# Designing a nanobody against a DUF2442 domain-containing protein

Target sequence: MNTLAIKFDDHAVDVSFTKTSLHFVLADGREISAPLEWFPRLRDATDDERKNWRFIGNGLGVHWSKIDEDVSVKALMKGTD

Starting nanobody, numbered sequentially along the chain: QVQLQESGGGLVQAGGSLRLSCAASGRTDDIYIMGWFRKAPGKEREFVAAINLDIGRTYYADSVKGRFAFSRDNAKNTVYLQMNSLKPEDTAVYYCVAGSAFSFSGFREGRVNYWGQGTQVTVSS

The structures and binding effects described here, however plausible, are computed predictions rather than measurements.

## CDR3 and the target surface around its E69–S72 strand

Problem 1. The binder's F104 makes backbone hydrogen bonds with target E69 and D70. May I ask whether F104R is bad news for binding?

Solution. Yes, predicted binding is worse, so the starting design remains the parent, the best design so far. The variant cannot be placed reliably on the target. Arginine could offer the same backbone bonds, so a nonpolar side chain may be better at holding this loop in shape.

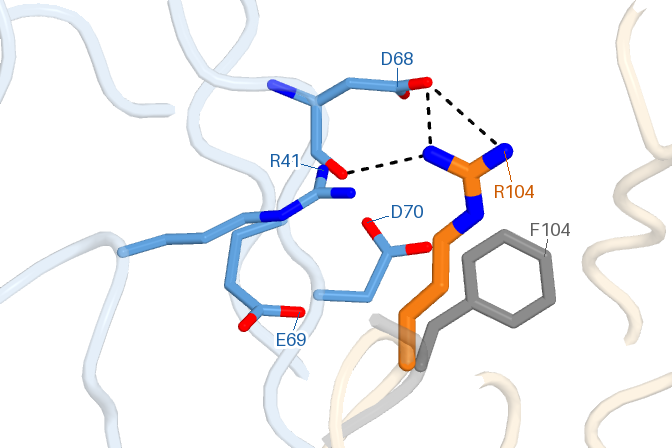
F104R near target R41, D68, E69 and D70, with the old side chain gray, the new one orange and target residues blue. Here and below, any dashes link polar atoms that lie close in one sampled model; the discussion ignores those that don't recur across predictions.

Problem 2. The binder's F102 nestles among target W38, F39, A75 and L76, and its backbone pairs with target S72. Following F102H, how does the binder compare with the parent?

Solution. It is predicted to bind worse and is dropped. No dependable bound structure emerges. Histidine is probably too small and polar for this hydrophobic pocket.

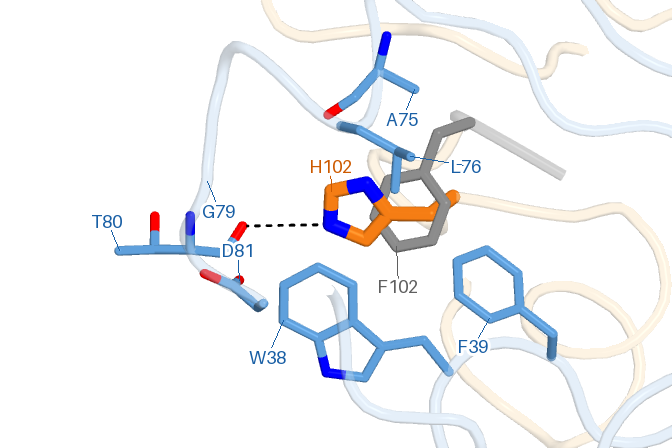
F102H among target W38, F39, A75 and L76.

Problem 3. F102Q replaces the same pocket-filling ring of the binder with an amide. Indicate the direction of any change in binding.

Solution. Downward: predicted binding deteriorates, and F102 stays. The placement is again uncertain. Glutamine would likely give up hydrogen bonds to water and find little to replace them in the pocket.

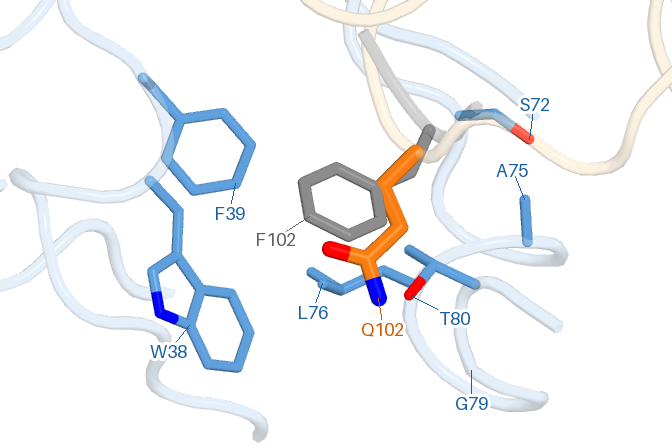
F102Q with target W38, F39, S72, A75 and L76.

Problem 4. The binder's S105 touches target R41 and hydrogen-bonds to target E69 through both backbone and side chain. Is S105I bad news for binding?

Solution. No, it is good news: predicted binding improves, and this variant becomes the parent. Isoleucine keeps the backbone bond and rests against both R41 and E69. Binder S103 gains contact with target F39, while binder I55 loses touch with target S72. Covering the hydrocarbon stems of charged residues seems to be worth more here than the hydroxyl's bond.

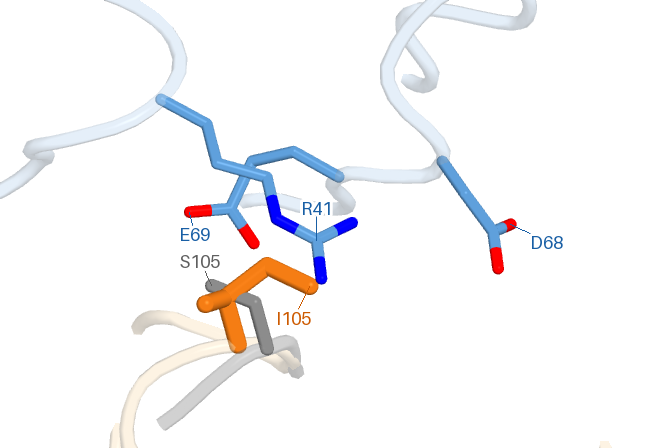
S105I beside target R41, D68 and E69.

Problem 5. The binder's R111 only grazes target D81. Following R111E, how does binding compare with the parent's?

Solution. It is predicted to be far worse, and the substitution is discarded. No convincing complex is found. So faint a contact does not explain the loss, though a new negative charge might be repelled by D81 or disturb the binder's own loop.

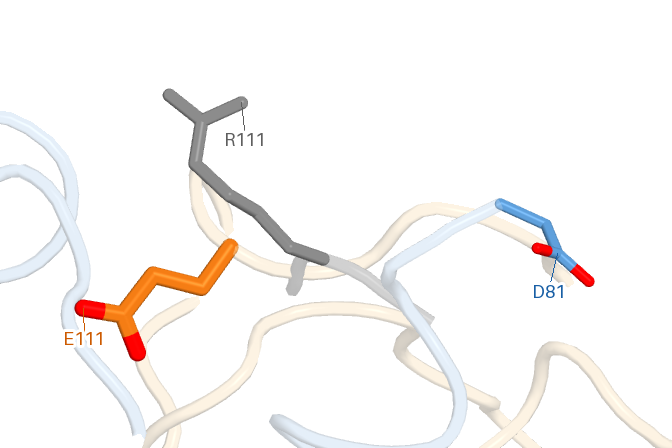
R111E near target D81.

Problem 6. The binder's A101 brushes target A75 and D81. For the A101G variant, which way does binding move, if at all?

Solution. Upward: modelled binding improves, and G101 is carried forward. Glycine lightly touches target S72 and A75, and binder S100 loses a hydrogen bond to target T80. These contacts do not account for the gain. Perhaps glycine's flexible backbone helps its neighbor F102 settle into the pocket.

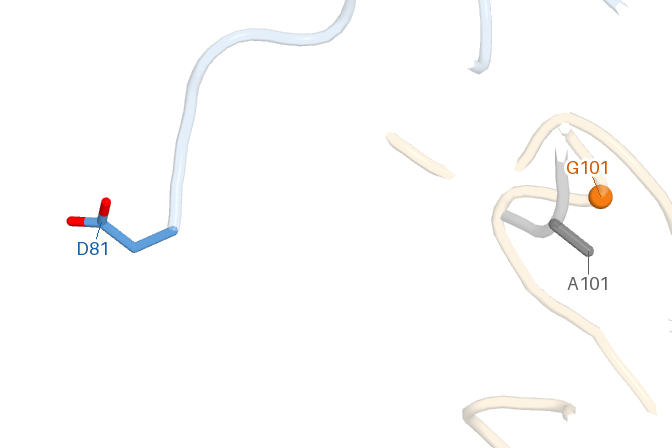
A101G near target D81.

Problem 7. In the parent, binder F104 lies against target D70 and keeps its backbone bonds to target E69 and D70. Would F104L be bad news?

Solution. Neither good nor bad: predicted binding is about the same, and F104 stays. Leucine preserves all those contacts, and binder R57 now reaches target I56. Taken with the arginine result, this suggests that a nonpolar side chain suits the position but need not be aromatic.

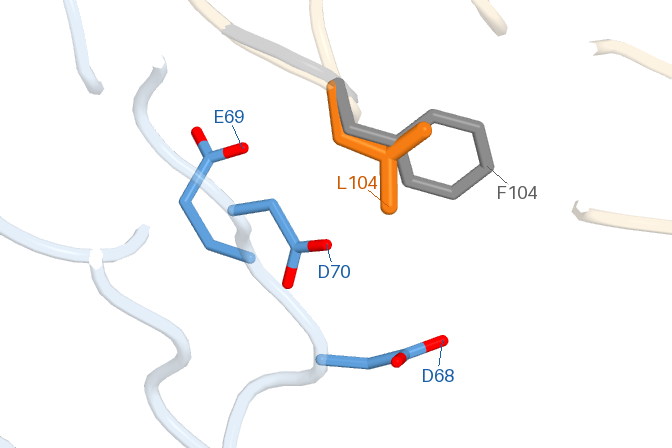
F104L alongside target D68, E69 and D70.

## CDR2 and the target's strands

Problem 8. The binder's I55 now sits against target I56, L60 and S72. Following I55L, how does the binder compare with the parent?

Solution. It is predicted to bind better and becomes the new parent. Leucine touches the same residues, but its neighbors gain: binder D54 hydrogen-bonds to target S72, and binder R57 leans on target I56 and D70. Moving the side chain's branch away from the backbone may let the whole loop fit more closely.

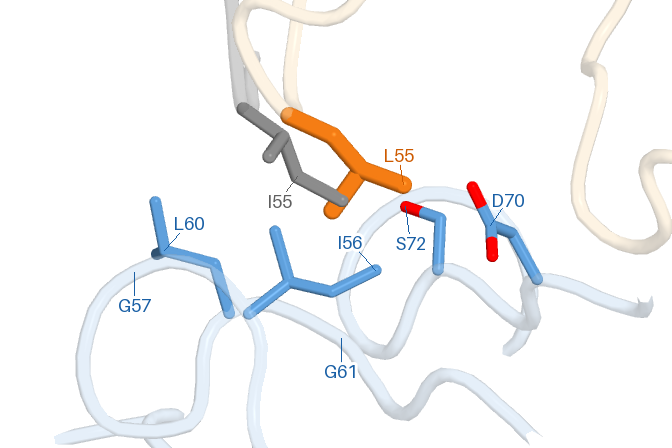
I55L with target I56, L60, G61 and S72.

Problem 9. The binder's Y59 rests on target D70 and hydrogen-bonds to it. For Y59W, indicate the direction of any change in binding.

Solution. Sharply downward in the prediction, so Y59 stays. Tryptophan still touches D70 but makes no hydrogen bond, and binder D54 and L55 both lose hold of target S72. The larger ring probably leaves the carboxylate short of a polar partner while nudging the loop aside.

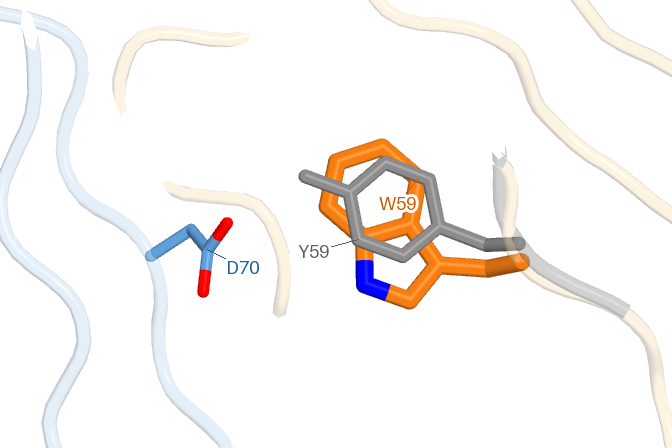
Y59W beside target D70.

## CDR3 at the target's D68 and E69

Problem 10. The binder's R108 forms a salt bridge with target D68. May I ask whether R108G is bad news for binding?

Solution. Yes, predicted binding is far worse, and R108 is retained. The variant has no trustworthy bound arrangement. Glycine cannot pair with this acidic stretch of the target, and it may also loosen the loop.

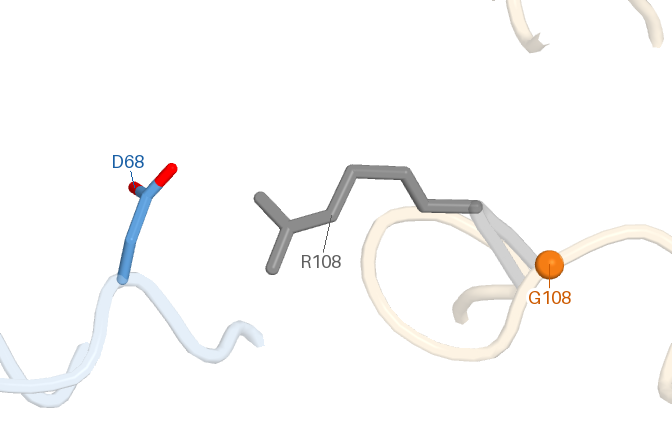
R108G near target D68, with the variant overlaid on the parent's pose.

Problem 11. The binder's I105 lies against target R41, D68 and E69, with a backbone bond to E69. Following I105S, how does binding compare with the parent's?

Solution. It is computed to be far worse, so I105 stays. Serine keeps the R41 contact and backbone bond and regains its side-chain bond to E69, but the packing against D68 and E69 goes. Binder S103 loses its bond to target E69 and binder F104 its packing with target D70, although binder L55 gains target G61. As in step 4, nonpolar bulk here appears to brace the surrounding loop.

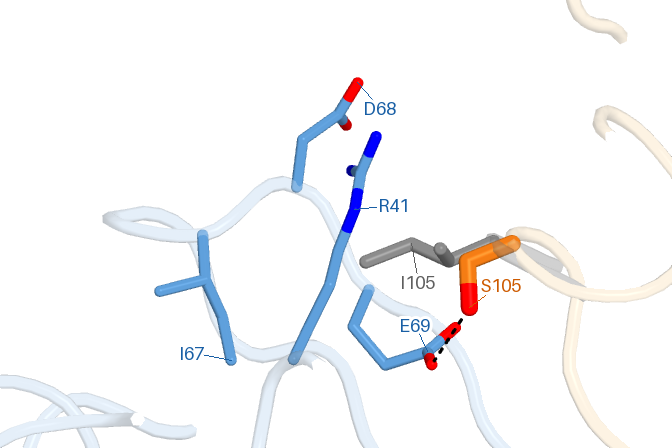
I105S among target R41, I67, D68 and E69.

## CDR1 at the target's K78

Problem 12. The binder's D30 makes a salt bridge with target K78 and touches target T80. Which way, if any, does D30L move binding?

Solution. Neither way: predicted binding is about the same, and the parent is kept. Leucine makes no lasting contact with the target. The salt bridge may contribute little overall, as is common when water competes for the charges.

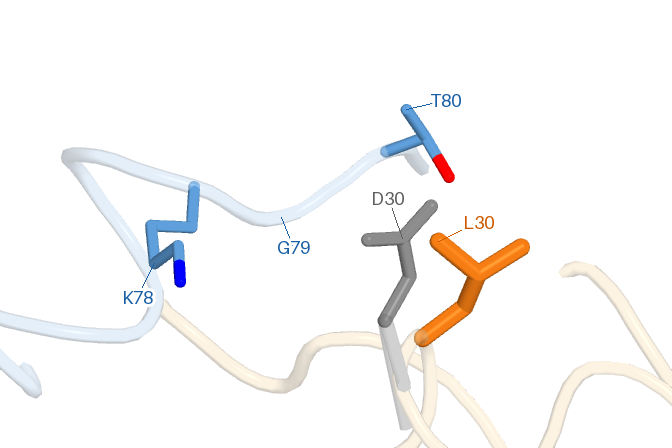
D30L near target K78, G79 and T80.

## The binder's aromatic side chains

Problem 13. Y59R replaces the binder tyrosine that touches and hydrogen-bonds to target D70. Is this bad news for binding?

Solution. Neither good nor bad: predicted binding is comparable, and Y59 stays. Arginine forms salt bridges with target D68 and D70, which plausibly make up for the lost tyrosine contacts. Quite different side chains can apparently serve if they satisfy the carboxylate.

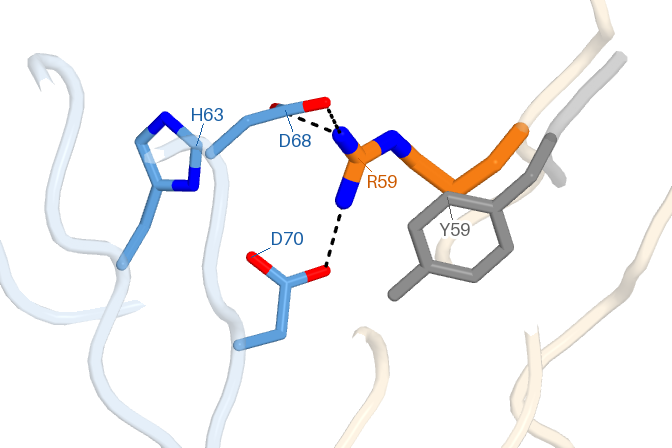
Y59R with target H63, D68 and D70.

Problem 14. The binder's F102 occupies the pocket lined by target W38, F39, A75 and L76. Following F102W, how does the binder compare with the parent?

Solution. It is predicted to bind worse and is set aside. Tryptophan keeps the same partners and the backbone bond to target S72, so the contacts do not explain the drop. The larger ring may fit only with some strain.

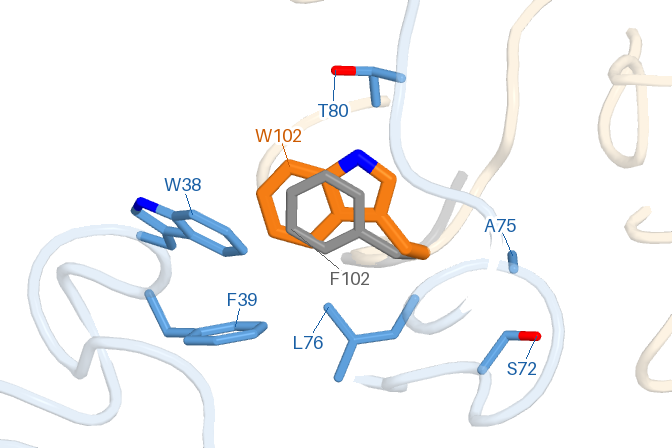
F102W among target W38, F39, S72, A75 and L76.

Problem 15. The binder's Y32 lies along K74, A75 and K78 of a target helix. For Y32E, indicate the direction of any change in binding.

Solution. Downward: predicted binding deteriorates greatly, and Y32 stays. Glutamate touches A75 and K78 and forms a salt bridge with K78, but the K74 contact disappears, as does the bond from binder D54 to target S72. A broad ring across the lysine stems seems more valuable than a complementary charge.

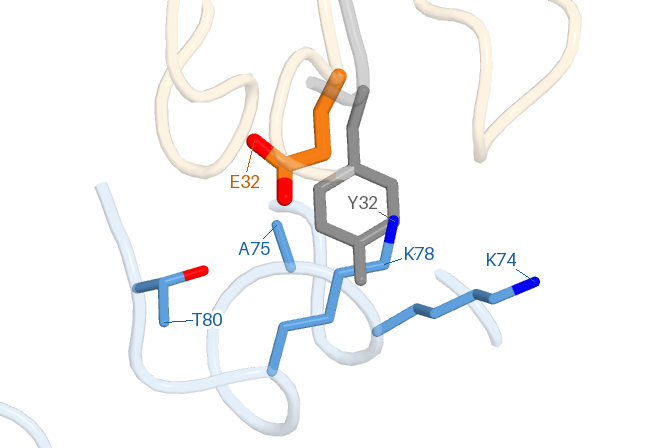
Y32E beside target K74, A75, K78 and T80.

## Polar positions in CDR2 and CDR3

Problem 16. In this parent, binder R111 just skims target W38 and P40. Would R111K be bad news for binding?

Solution. No, nor good news: modelled binding is about the same, and R111 stays. Lysine has no persistent target contact. Since lysine is tolerated and glutamate is not, charge may matter more here than any particular contact.

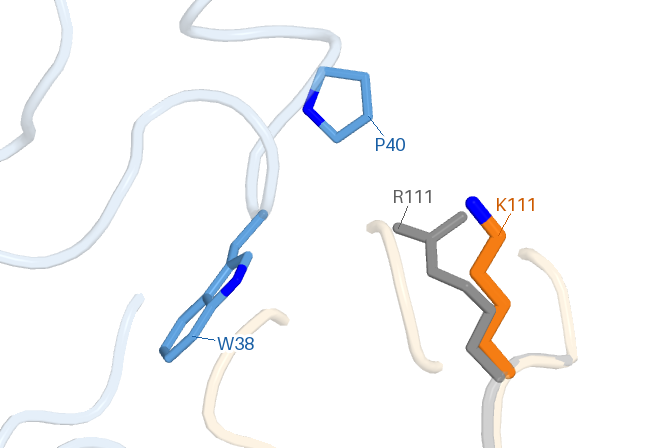
R111K near target W38 and P40.

Problem 17. The binder's D54 hydrogen-bonds to target S72. Following D54Y, how does binding compare with the parent's?

Solution. It is predicted to be worse, so D54 remains. Tyrosine trades the hydrogen bond for contact with target L60 and K74, and the salt bridge from binder R108 to target D68 is lost. The added bulk may shift how the binder sits.

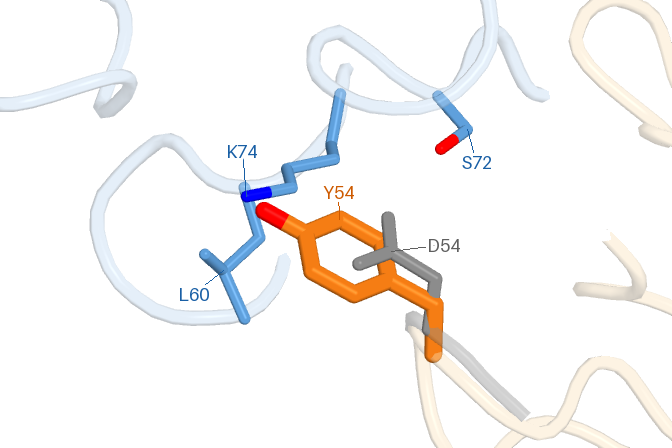
D54Y with target L60, S72 and K74.

Problem 18. Y59M puts a flexible, nonpolar chain in place of the binder tyrosine bonded to target D70. Which way does binding move, if at all?

Solution. Steeply downward in the prediction, and the parent stands. Methionine hardly reaches D70. New contacts from binder L55 to target G61 and from binder R57 to target H63 do not compensate. Together with tryptophan and arginine, this points to a need for a polar partner for D70.

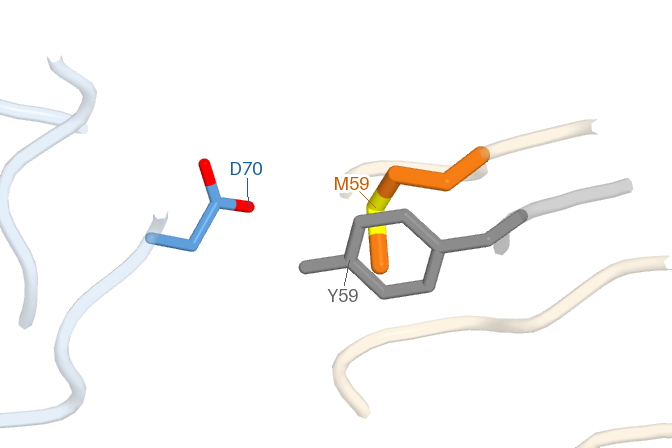
Y59M beside target D70.

Problem 19. The binder's S100 sits against target T80. May I ask whether S100E is bad news for binding?

Solution. Yes, predicted binding is far worse, and S100 stays. Glutamate finds no stable partner on the target, while binder L55 gains contact with target G61. The contacts hardly explain so large a loss. A longer, charged side chain may crowd the loop or be repelled by target D81.

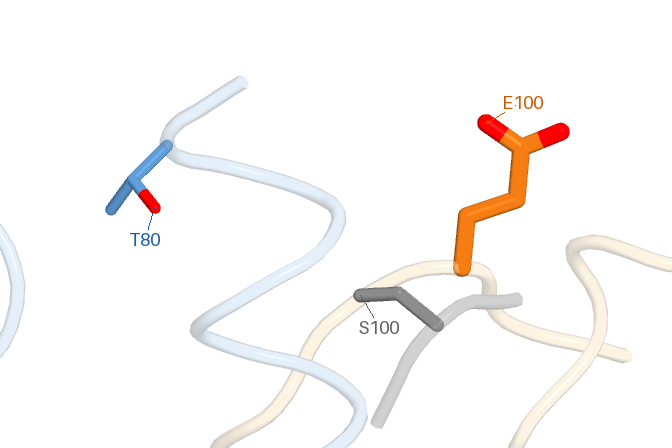
S100E near target T80.

## The whole interface

The best design carries I55L, A101G and S105I. It is predicted to bind far better than the starting nanobody, and its interface is modelled with confidence.

Final sequence: QVQLQESGGGLVQAGGSLRLSCAASGRTDDIYIMGWFRKAPGKEREFVAAINLDLGRTYYADSVKGRFAFSRDNAKNTVYLQMNSLKPEDTAVYYCVAGSGFSFIGFREGRVNYWGQGTQVTVSS

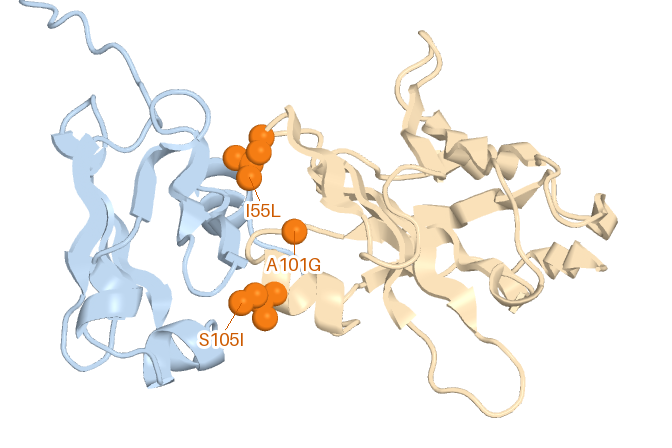
The final complex, with the target pale blue, the binder pale orange and the side chains that differ from the start as orange spheres.

The predictions favor a binder whose CDR3 backbone pairs with the target's E69–S72 strand while F102 fills the pocket of target W38, F39, A75 and L76. Around that ring, they favor glycine at binder position 101, phenylalanine or leucine at 104, isoleucine at 105 against target R41 and E69, and arginine at 108 opposite target D68.

In the other loops, they favor binder Y32 along the target helix, L55 against target I56 and L60, D54 bonded to target S72, and tyrosine or arginine at 59 to engage target D70. Binder position 30 tolerates leucine, and 111 accepts arginine or lysine.

They disfavor polar or larger replacements for binder F102, arginine at 104, serine at 105, glycine at 108, a bulky ring at 54, side chains at 59 that fail to bond with target D70, and glutamate at 32, 100 or 111.